# Minibinder variants against an Aphanomyces Rab-GAP TBC domain-containing protein

The target was a Rab-GAP TBC domain-containing protein from Aphanomyces.

Target sequence: MSNHLAYSPTPEVDLSHASQSKRESSVLDQDLAVDLDAWRATALDGIDGCDRPMVWRVLLHVVGPHPTEWARELDVKRAGYSHLVRDQSPFHDNNLDHNLNVVTRRRDLVKEDETLLHDIQKDVARTHVALPFFSLHGMASDWMVRILFLFAKTHEDIGYSQGMHEILAPLLYVFGTDVDLAWSQHAEADAFAAFECIMHLLAPLHLTSKHQPTRTGVQVQMARLHTLLRQHDATVWLQLNSLGVHPEYYSFRWYITLLAHELEMNDTLRLWDALLADSKRFAFVHYVCVALILSHRHALLDRQADFGTCLTALQSKPTVGIEALLAKANQLREVDRRADLARVGRSTGGIGLSTK

Starting binder: MSKEEEKELGDELMEEAIAVTLNVMKLNEELAKKQIKKIKEAKEKYGKLPVKRVIKDLKIIILVLEKDGFDNYAKKTKEFLEELKKEVPVDD

A model of the two together, with the target as the first chain:
């Protein structure tokens, strides 16, 4: 059964309609464009591992929805990345010869670039070292260092911050472990393109103060989390608030890594399937964060709970499996969706419009 | 002060402390200067209590960041804490 349903909830993009007169010679059905709504529905329920590399490229907008254009779209991005590597790689060997144990850094790096490279290498060296993909011969590790360095050099408004390596790792893992070697041979370039796309979505969380964000994005996200917690479980909210367990002590890490720090790789991939399915640009992450807090409810409301025990619990892994966590998050979001629909229905004579 | 006024002042001090803490994680020299100015203003308006709360929050944040392996954020937060103590001294 095909999981491709063509409808997008974004009505401002009508490219298929604009081309319709020129497509009269094509008697092909809607197979020319993938069905983004069907792909989002599949992603929400969990993407089969062999499909995930391509679904993520589409949902992150690395490529558009037309398979006939993918080769051209990717060739452009891959050529651009090759140009960046040639011009700005921090490594002497642009091919990253992994027959050697050590990849040699370029000697002509300025002091700021040496500091950047050192910071990136330190973080990458600790990333998922238990997984063979990241620990054997250092290839993925050197790819990550090069990607993060080139990103920081070409996106100075964001630069590099700790946590960005944890956002990159799932992308590189998905593309680099693709069973189709014709695709996985391009994992570095494709991961760079995907990383650019996801960091644009996350930019308010990561912008440097030199570029003066219009608001501090992480402050907004943590305030929204606190508001949602109060709405969905006032008892837990009151407990944390009265004990002085503030959101910045435990949720900063959750937002800047998109929860990747909290989960093993396979659970991160499952979570990100659901986050990428969200047409509201990761609005679902707030519900996952509330569900994460509530997974510790017993410990947070224990009669002996105090600041230390609550903070320790919130810094701990979820007490439930990833599917239970996501089911709870969906339940919370559905409560809010139905409340919004009921409010709109009472004021407008209501037809099933979604308001968010 | 009545209980309502004490609660309102406590809430304002908490908001000041939280605002400083939330910005430290993205610290650079320009942001550090702005935040120290805010803390000086809070000291002038409310006395030493807001400064002591900020120092406590920063110490907790440093411990969390170190535990999490976010050493660069922890280092920047420590540098800010030392600059804050220098620019906005409090007794005790």
């Amino acid at each position: 059964m095909s999981n491709h349903l063509a409808y997008s909830p974004t009505p401002e993009v009508d490219l298929s309609h604009a081309s319709q007169s020129k497509r009269e010679s094509s008697v092909l059905d809607q197979d020319l464009a993938v069905d983004l709504d069907a792909w989002r529905a599949t992603a929400l329920d969990g993407i089969d591992g062999c499909d995930r590399p391509m679904v993520w490229r589409v949902l992150l907008h690395v490529v558009g929805p037309h398979p006939t254009e993918w080769a051209r779209e990717l060739d452009v991005k891959r050529a651009g990345y090759s140009h960046l590597v040639r011009d700005q790689s921090p490594f002497h060997d642009n091919n990253l010869d992994h027959n050697l144990n050590v990849v040699t850094r370029r000697r002509d790096l300025v002091k700021e670039d040496e500091t950047l490279l050192h910071d990136i290498q330190k973080d990458v060296a600790r990333t998922h070292v238990a997984l063979p993909f990241f620990s054997l011969h250092g290839m993925a590790s050197d790819w990550m260092v090069r990607i993060l360095f080139l990103f920081a050099k070409t996106h100075e408004d964001i630069g590099y911050s700790q946590g960005m390596h944890e956002i990159l790792a799932p992308l590189l893992y998905v593309f680099g472990t693709d069973v189709d070697l014709a695709w996985s041979q391009h994992a570095e370039a494709d991961a760079f393109a995907a990383f650019e796309c996801i960091m644009h979505l996350l930019a308010p969380l990561h912008l440097t103060s030199k570029h003066q964000p219009t608001r501090t994005g992480v402050q907004v996200q943590m305030a929204r989390l606190h508001t949602l917690l109060r709405q969905h479980d006032a008892t837990v909210w009151l407990q944390l608030n009265s004990l002085g367990v503030h959101p910045e002590y435990y949720s900063f890490r959750w937002y800047i890594t998109l929860l990747a720090h909290e989960l093993e790789m396979n659970d991160t991939l499952r979570l990100w399937d659901a986050l990428l399915a969200d047409s509201k640009r990761f609005a679902f992450v707030h519900y996952v964060c509330v569900a994460l807090i509530l997974s510790h409810r017993h410990a947070l409301l224990d009669r002996q709970a105090d600041f230390g025990t609550c903070l320790t619990a919130l810094q701990s892994k979820p007490t439930v499996g990833i599917e239970a966590l996501l089911a709870k998050a969906n339940q919370l979001r559905e409560v809010d969706r139905r409340a919004d629909l009921a409010r709109v229905g009472r004021s407008t004579g209501g037809i099933g419009l979604s308001t968010k | 002060m009545s209980k309502e006024e004490e609660k309102e002042l406590g809430d304002e001090l908490m908001e000041e402390a939280i605002a400083v803490t939330l910005n430290v994680m993205k610290l650079n020299e320009e942001l550090a200067k702005k935040q120290i100015k805010k803390i000086k203003e809070a000291k002038e308006k409310y006395g030493k209590l807001p400064v002591k709360r900020v120092i406590k929050d920063l110490k907790i944040i440093i411990l969390v960041l170190e535990k999490d392996g976010f050493d660069n954020y922890a280092k920047k937060t420590k540098e800010f804490l030392e600059e804050l103590k220098k620019e906005v001294p409090v007794d005790d």

All structures and changes in binding were computational predictions rather than laboratory measurements.

## Ile18Ser

Ile18, in the binder's first helix, only grazed target His246 and Glu248. Serine left predicted binding about the same, and the starting design remained the current lead. Ser18 hydrogen-bonded to Glu248, a gain perhaps offset by lost packing between binder Phe70 and target Ile256.

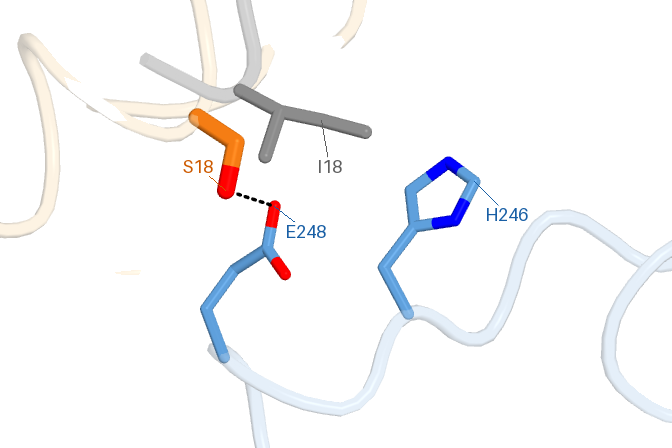
Ile18Ser, with the old side chain in gray, the new one in orange, and target His246 and Glu248 in blue. Throughout, dashed lines are the polar contacts of just the one model drawn; some don't hold up in repeat predictions, and the text doesn't count them.

## Ile61Leu

Binder Ile61, in helix 3, rested against target Tyr249. Leucine was strongly favored by the calculation, and this variant became the current lead. Leu61 still met Tyr249, but the binder shifted: its Glu16, Leu22 and Asn23 gained contacts with target Thr214, Phe252 and Thr208, respectively, while its Lys26 lost target Ser161 and His206. Moving the side-chain branch away from the backbone may have allowed better seating.

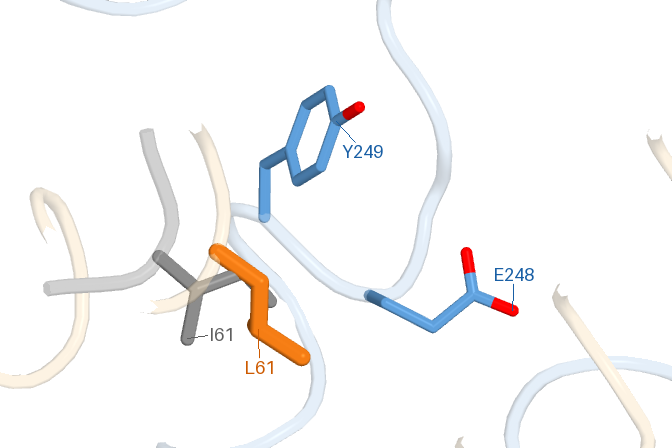
Ile61Leu beside target Glu248 and Tyr249.

## Tyr73Glu

In helix 4, binder Tyr73 hydrogen-bonded to the backbone of target Gln162 and packed against Gln162, Phe252 and Ile256. The glutamate variant was far less likely to bind, by the model, and was dropped. It could not be placed reliably on the target, possibly because a charge suited this partly hydrophobic site much less than an aromatic ring.

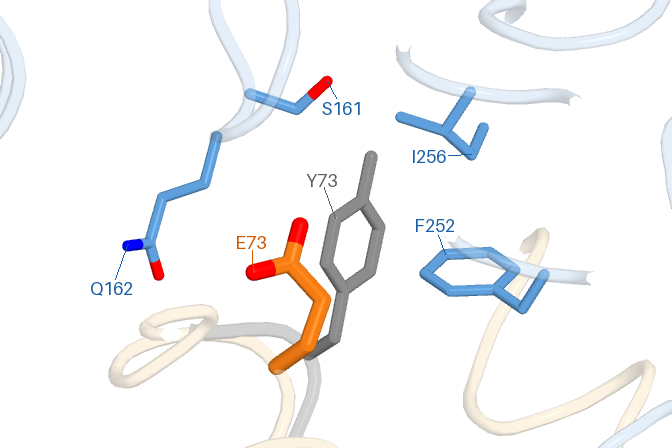
Tyr73Glu with target Ser161, Gln162, Phe252 and Ile256.

## Tyr73Gln

The same tyrosine, lying across target Gln162, Phe252 and Ile256, was changed to glutamine. The predicted effect was negative, and tyrosine stayed. Gln73 made only marginal contact with Gln162, suggesting that even an uncharged polar group could not replace the ring's packing.

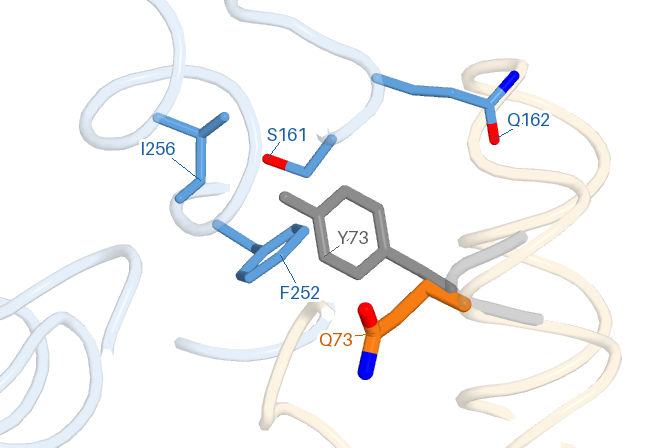
Tyr73Gln with target Ser161, Gln162, Phe252 and Ile256.

## Leu61Arg

Arginine replaced binder Leu61, which packed against target Tyr249. This was computed to be unfavorable and was not kept. Arg61 lost that packing and merely brushed target Glu248 and Phe252, forming no salt bridge. The site appeared to prefer a compact hydrophobic side chain.

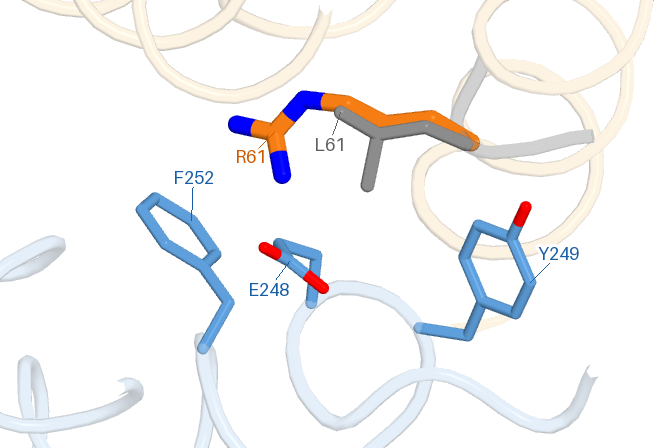
Leu61Arg near target Glu248, Tyr249 and Phe252.

## Lys76Asn

Binder Lys76, in helix 4, had no consistent contact with the target. With asparagine, the design was more likely to bind, by the model, and became the current lead. Asn76 had no regular partner either, although binder Ile18 now reached target Gln219, and binder Met25 reached target Tyr160 and Ser161. The contacts did not explain how this apparently indirect effect arose.

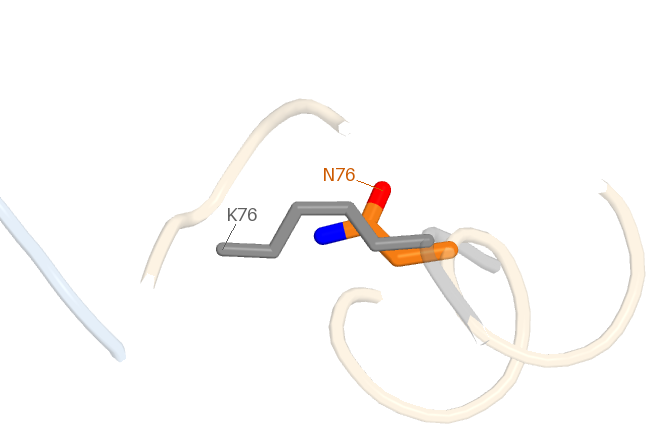
Lys76Asn, with no target residue near enough to be drawn.

## Asp57Gly

Binder Asp57, in helix 3, hydrogen-bonded to target Tyr249. Glycine was computed to be roughly neutral, so aspartate was retained. Gly57 scarcely reached Tyr249, suggesting that the bond was dispensable here or that new contacts, such as binder Met14 with target His246, compensated.

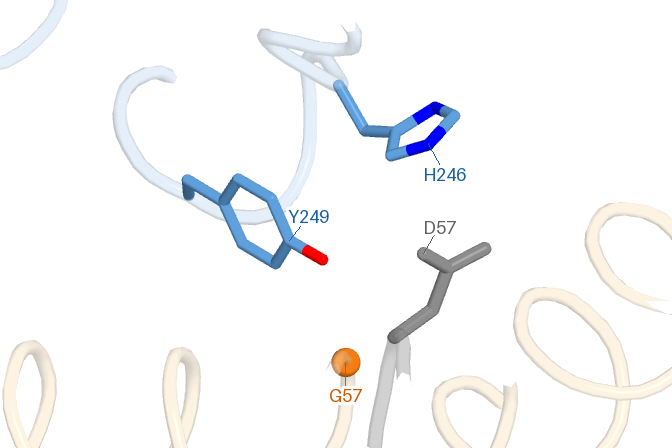
Asp57Gly beside target His246 and Tyr249.

## Ile18Ser on the Ile61Leu+Lys76Asn background

In the current lead, binder Ile18 packed against target Gln219 and Glu248. The predicted effect of serine was now positive, and it was carried forward. Ser18 hydrogen-bonded to both residues, whereas in the starting background it had bonded only to Glu248. The intervening substitutions had probably positioned its hydroxyl to use both polar partners.

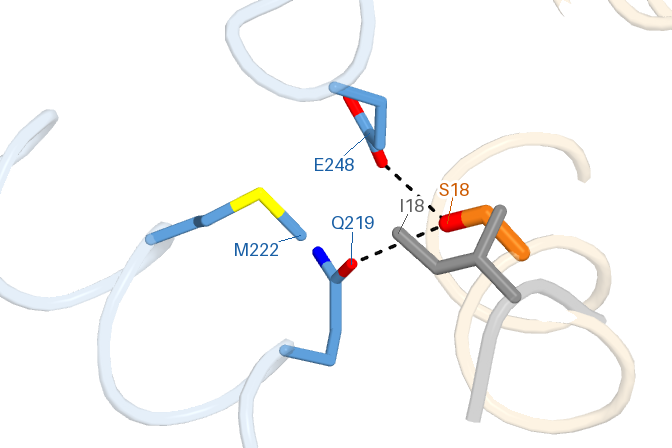
Ile18Ser with target Gln219, Met222 and Glu248.

## Leu31Ala

Binder Leu31, in helix 2, lay against target Pro213. Alanine was neither favored nor disfavored by the calculation, and the current lead stood. Ala31 kept the proline contact, so the longer side chain seemed to add little.

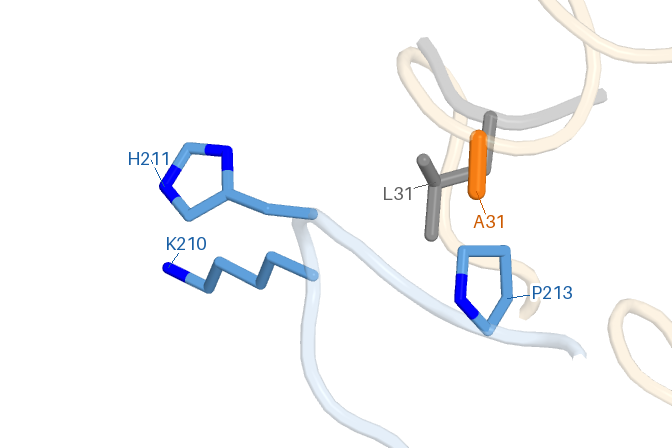
Leu31Ala near target Lys210, His211 and Pro213.

## Leu22Val

Leu22, in a binder loop, packed against target Glu248 and Phe252. The calculation disfavored valine, which was not adopted. Val22 retained Phe252 but lost Glu248, presumably because it was too short to span both.

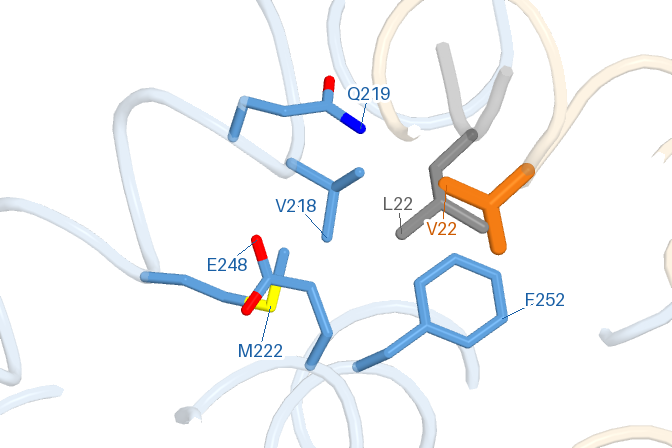
Leu22Val among target Val218, Gln219, Met222, Glu248 and Phe252.

## Met14Phe

Binder Met14, in helix 1, made only glancing contact with target His246, Glu248 and Tyr249. Phenylalanine was computed to be favorable and entered the current lead. Phe14 packed against all three residues, its broad, rigid ring probably covering this partly aromatic surface better than flexible methionine.

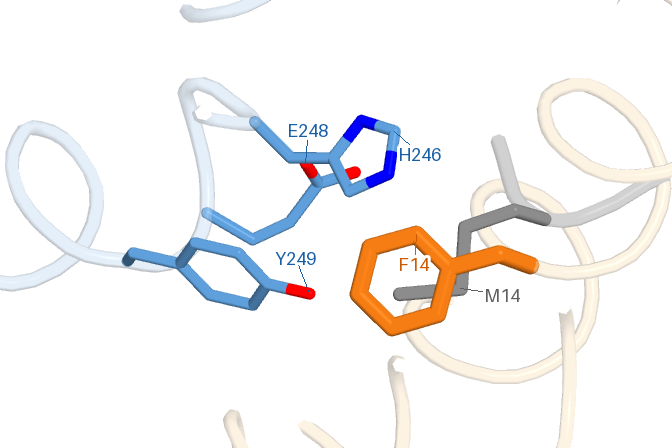
Met14Phe beside target His246, Glu248 and Tyr249.

## Leu31Ile

Binder Leu31, by now resting on target Lys210, was changed to isoleucine. The predicted effect was negligible, and leucine was kept. Ile31 made the same contact, consistent with a position tolerant of different aliphatic shapes.

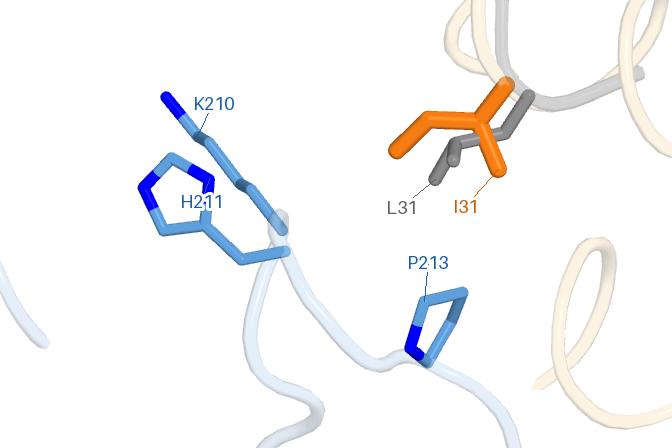
Leu31Ile near target Lys210, His211 and Pro213.

## Leu22His

Histidine replaced binder Leu22, which still touched target Glu248 and Phe252. By the model, this variant was less likely to bind, and it was set aside. His22 contacted target Val218 and Phe252 but not Glu248, and binder Asp71 lost its salt bridge to target Arg126. A polar ring may have fitted this largely hydrophobic site less well than leucine.

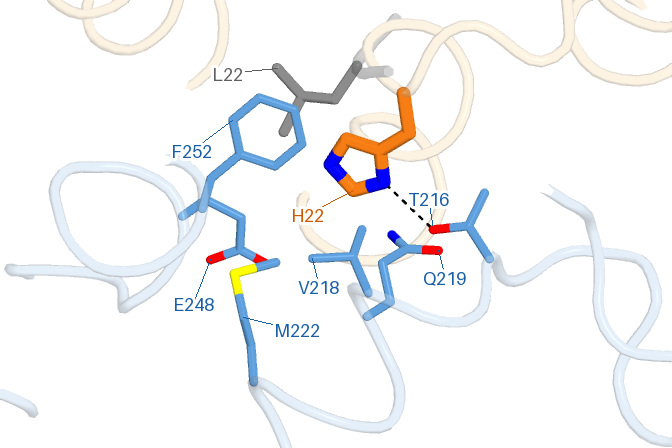
Leu22His among target Thr216, Val218, Gln219, Met222, Glu248 and Phe252.

## Leu22Tyr

Binder Leu22, against target Glu248 and Phe252, was next changed to tyrosine. The substitution was computed to be unfavorable, leaving the current lead unchanged. Tyr22 kept both contacts and added target Thr216, Val218, Gln219 and Met222, but binder Glu16, Ser18 and Ala19 each lost an interaction. The larger ring may have gained its contacts by displacing helix 1.

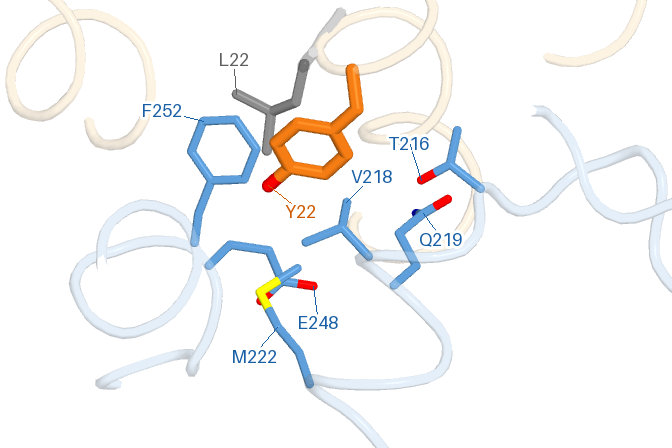
Leu22Tyr among target Thr216, Val218, Gln219, Met222, Glu248 and Phe252.

## Asp57Phe

Binder Asp57 now hydrogen-bonded to target His246 and Tyr249. Phenylalanine had a strongly negative predicted effect and was rejected. Phe57 packed against His246 without those bonds, and binder Phe14 lost contact with Tyr249. Because glycine had been tolerated, albeit in an earlier background, crowding seemed a likelier cause than lost hydrogen bonds alone.

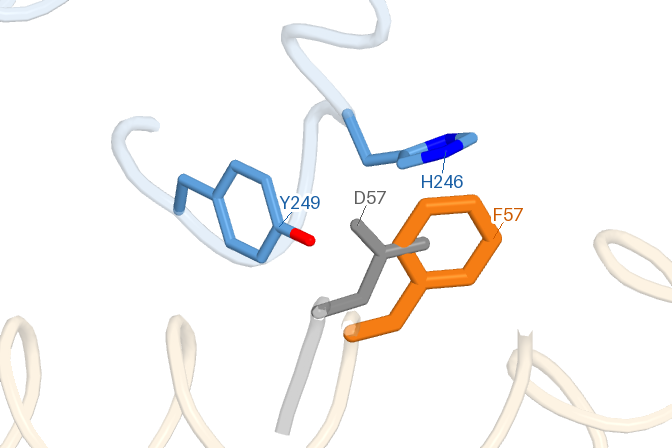
Asp57Phe beside target His246 and Tyr249.

## Met14Phe+Ile18Ser+Ile61Leu+Lys76Asn

The best design combined these four substitutions. By the model, it was far more likely to bind than the start, and its interface was predicted with confidence.

Final binder: MSKEEEKELGDELFEEASAVTLNVMKLNEELAKKQIKKIKEAKEKYGKLPVKRVIKDLKILILVLEKDGFDNYAKNTKEFLEELKKEVPVDD

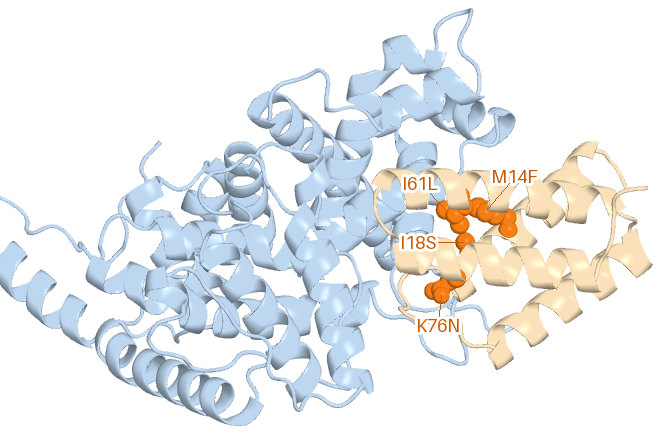
The final complex, with the target in pale blue, the binder in pale orange and the Met14Phe+Ile18Ser+Ile61Leu+Lys76Asn side chains as orange spheres.

The predictions favored well-fitted hydrophobic side chains around target His246, Glu248, Tyr249 and Phe252: phenylalanine at binder position 14 and leucine at 22 and 61. They also favored tyrosine at 73 against target Gln162 and Phe252, serine at 18 once it could reach both target Gln219 and Glu248, and, for unclear reasons, asparagine at 76. Binder Asp68 formed a salt bridge with target Arg253, as did binder Asp71 with target Lys122 and Arg126, though neither aspartate was varied.

Binder position 31 tolerated alanine and isoleucine, while 57 appeared to need a small residue. The calculation disfavored glutamate or glutamine at 73, arginine or isoleucine at 61, phenylalanine at 57, and valine, histidine or tyrosine at 22.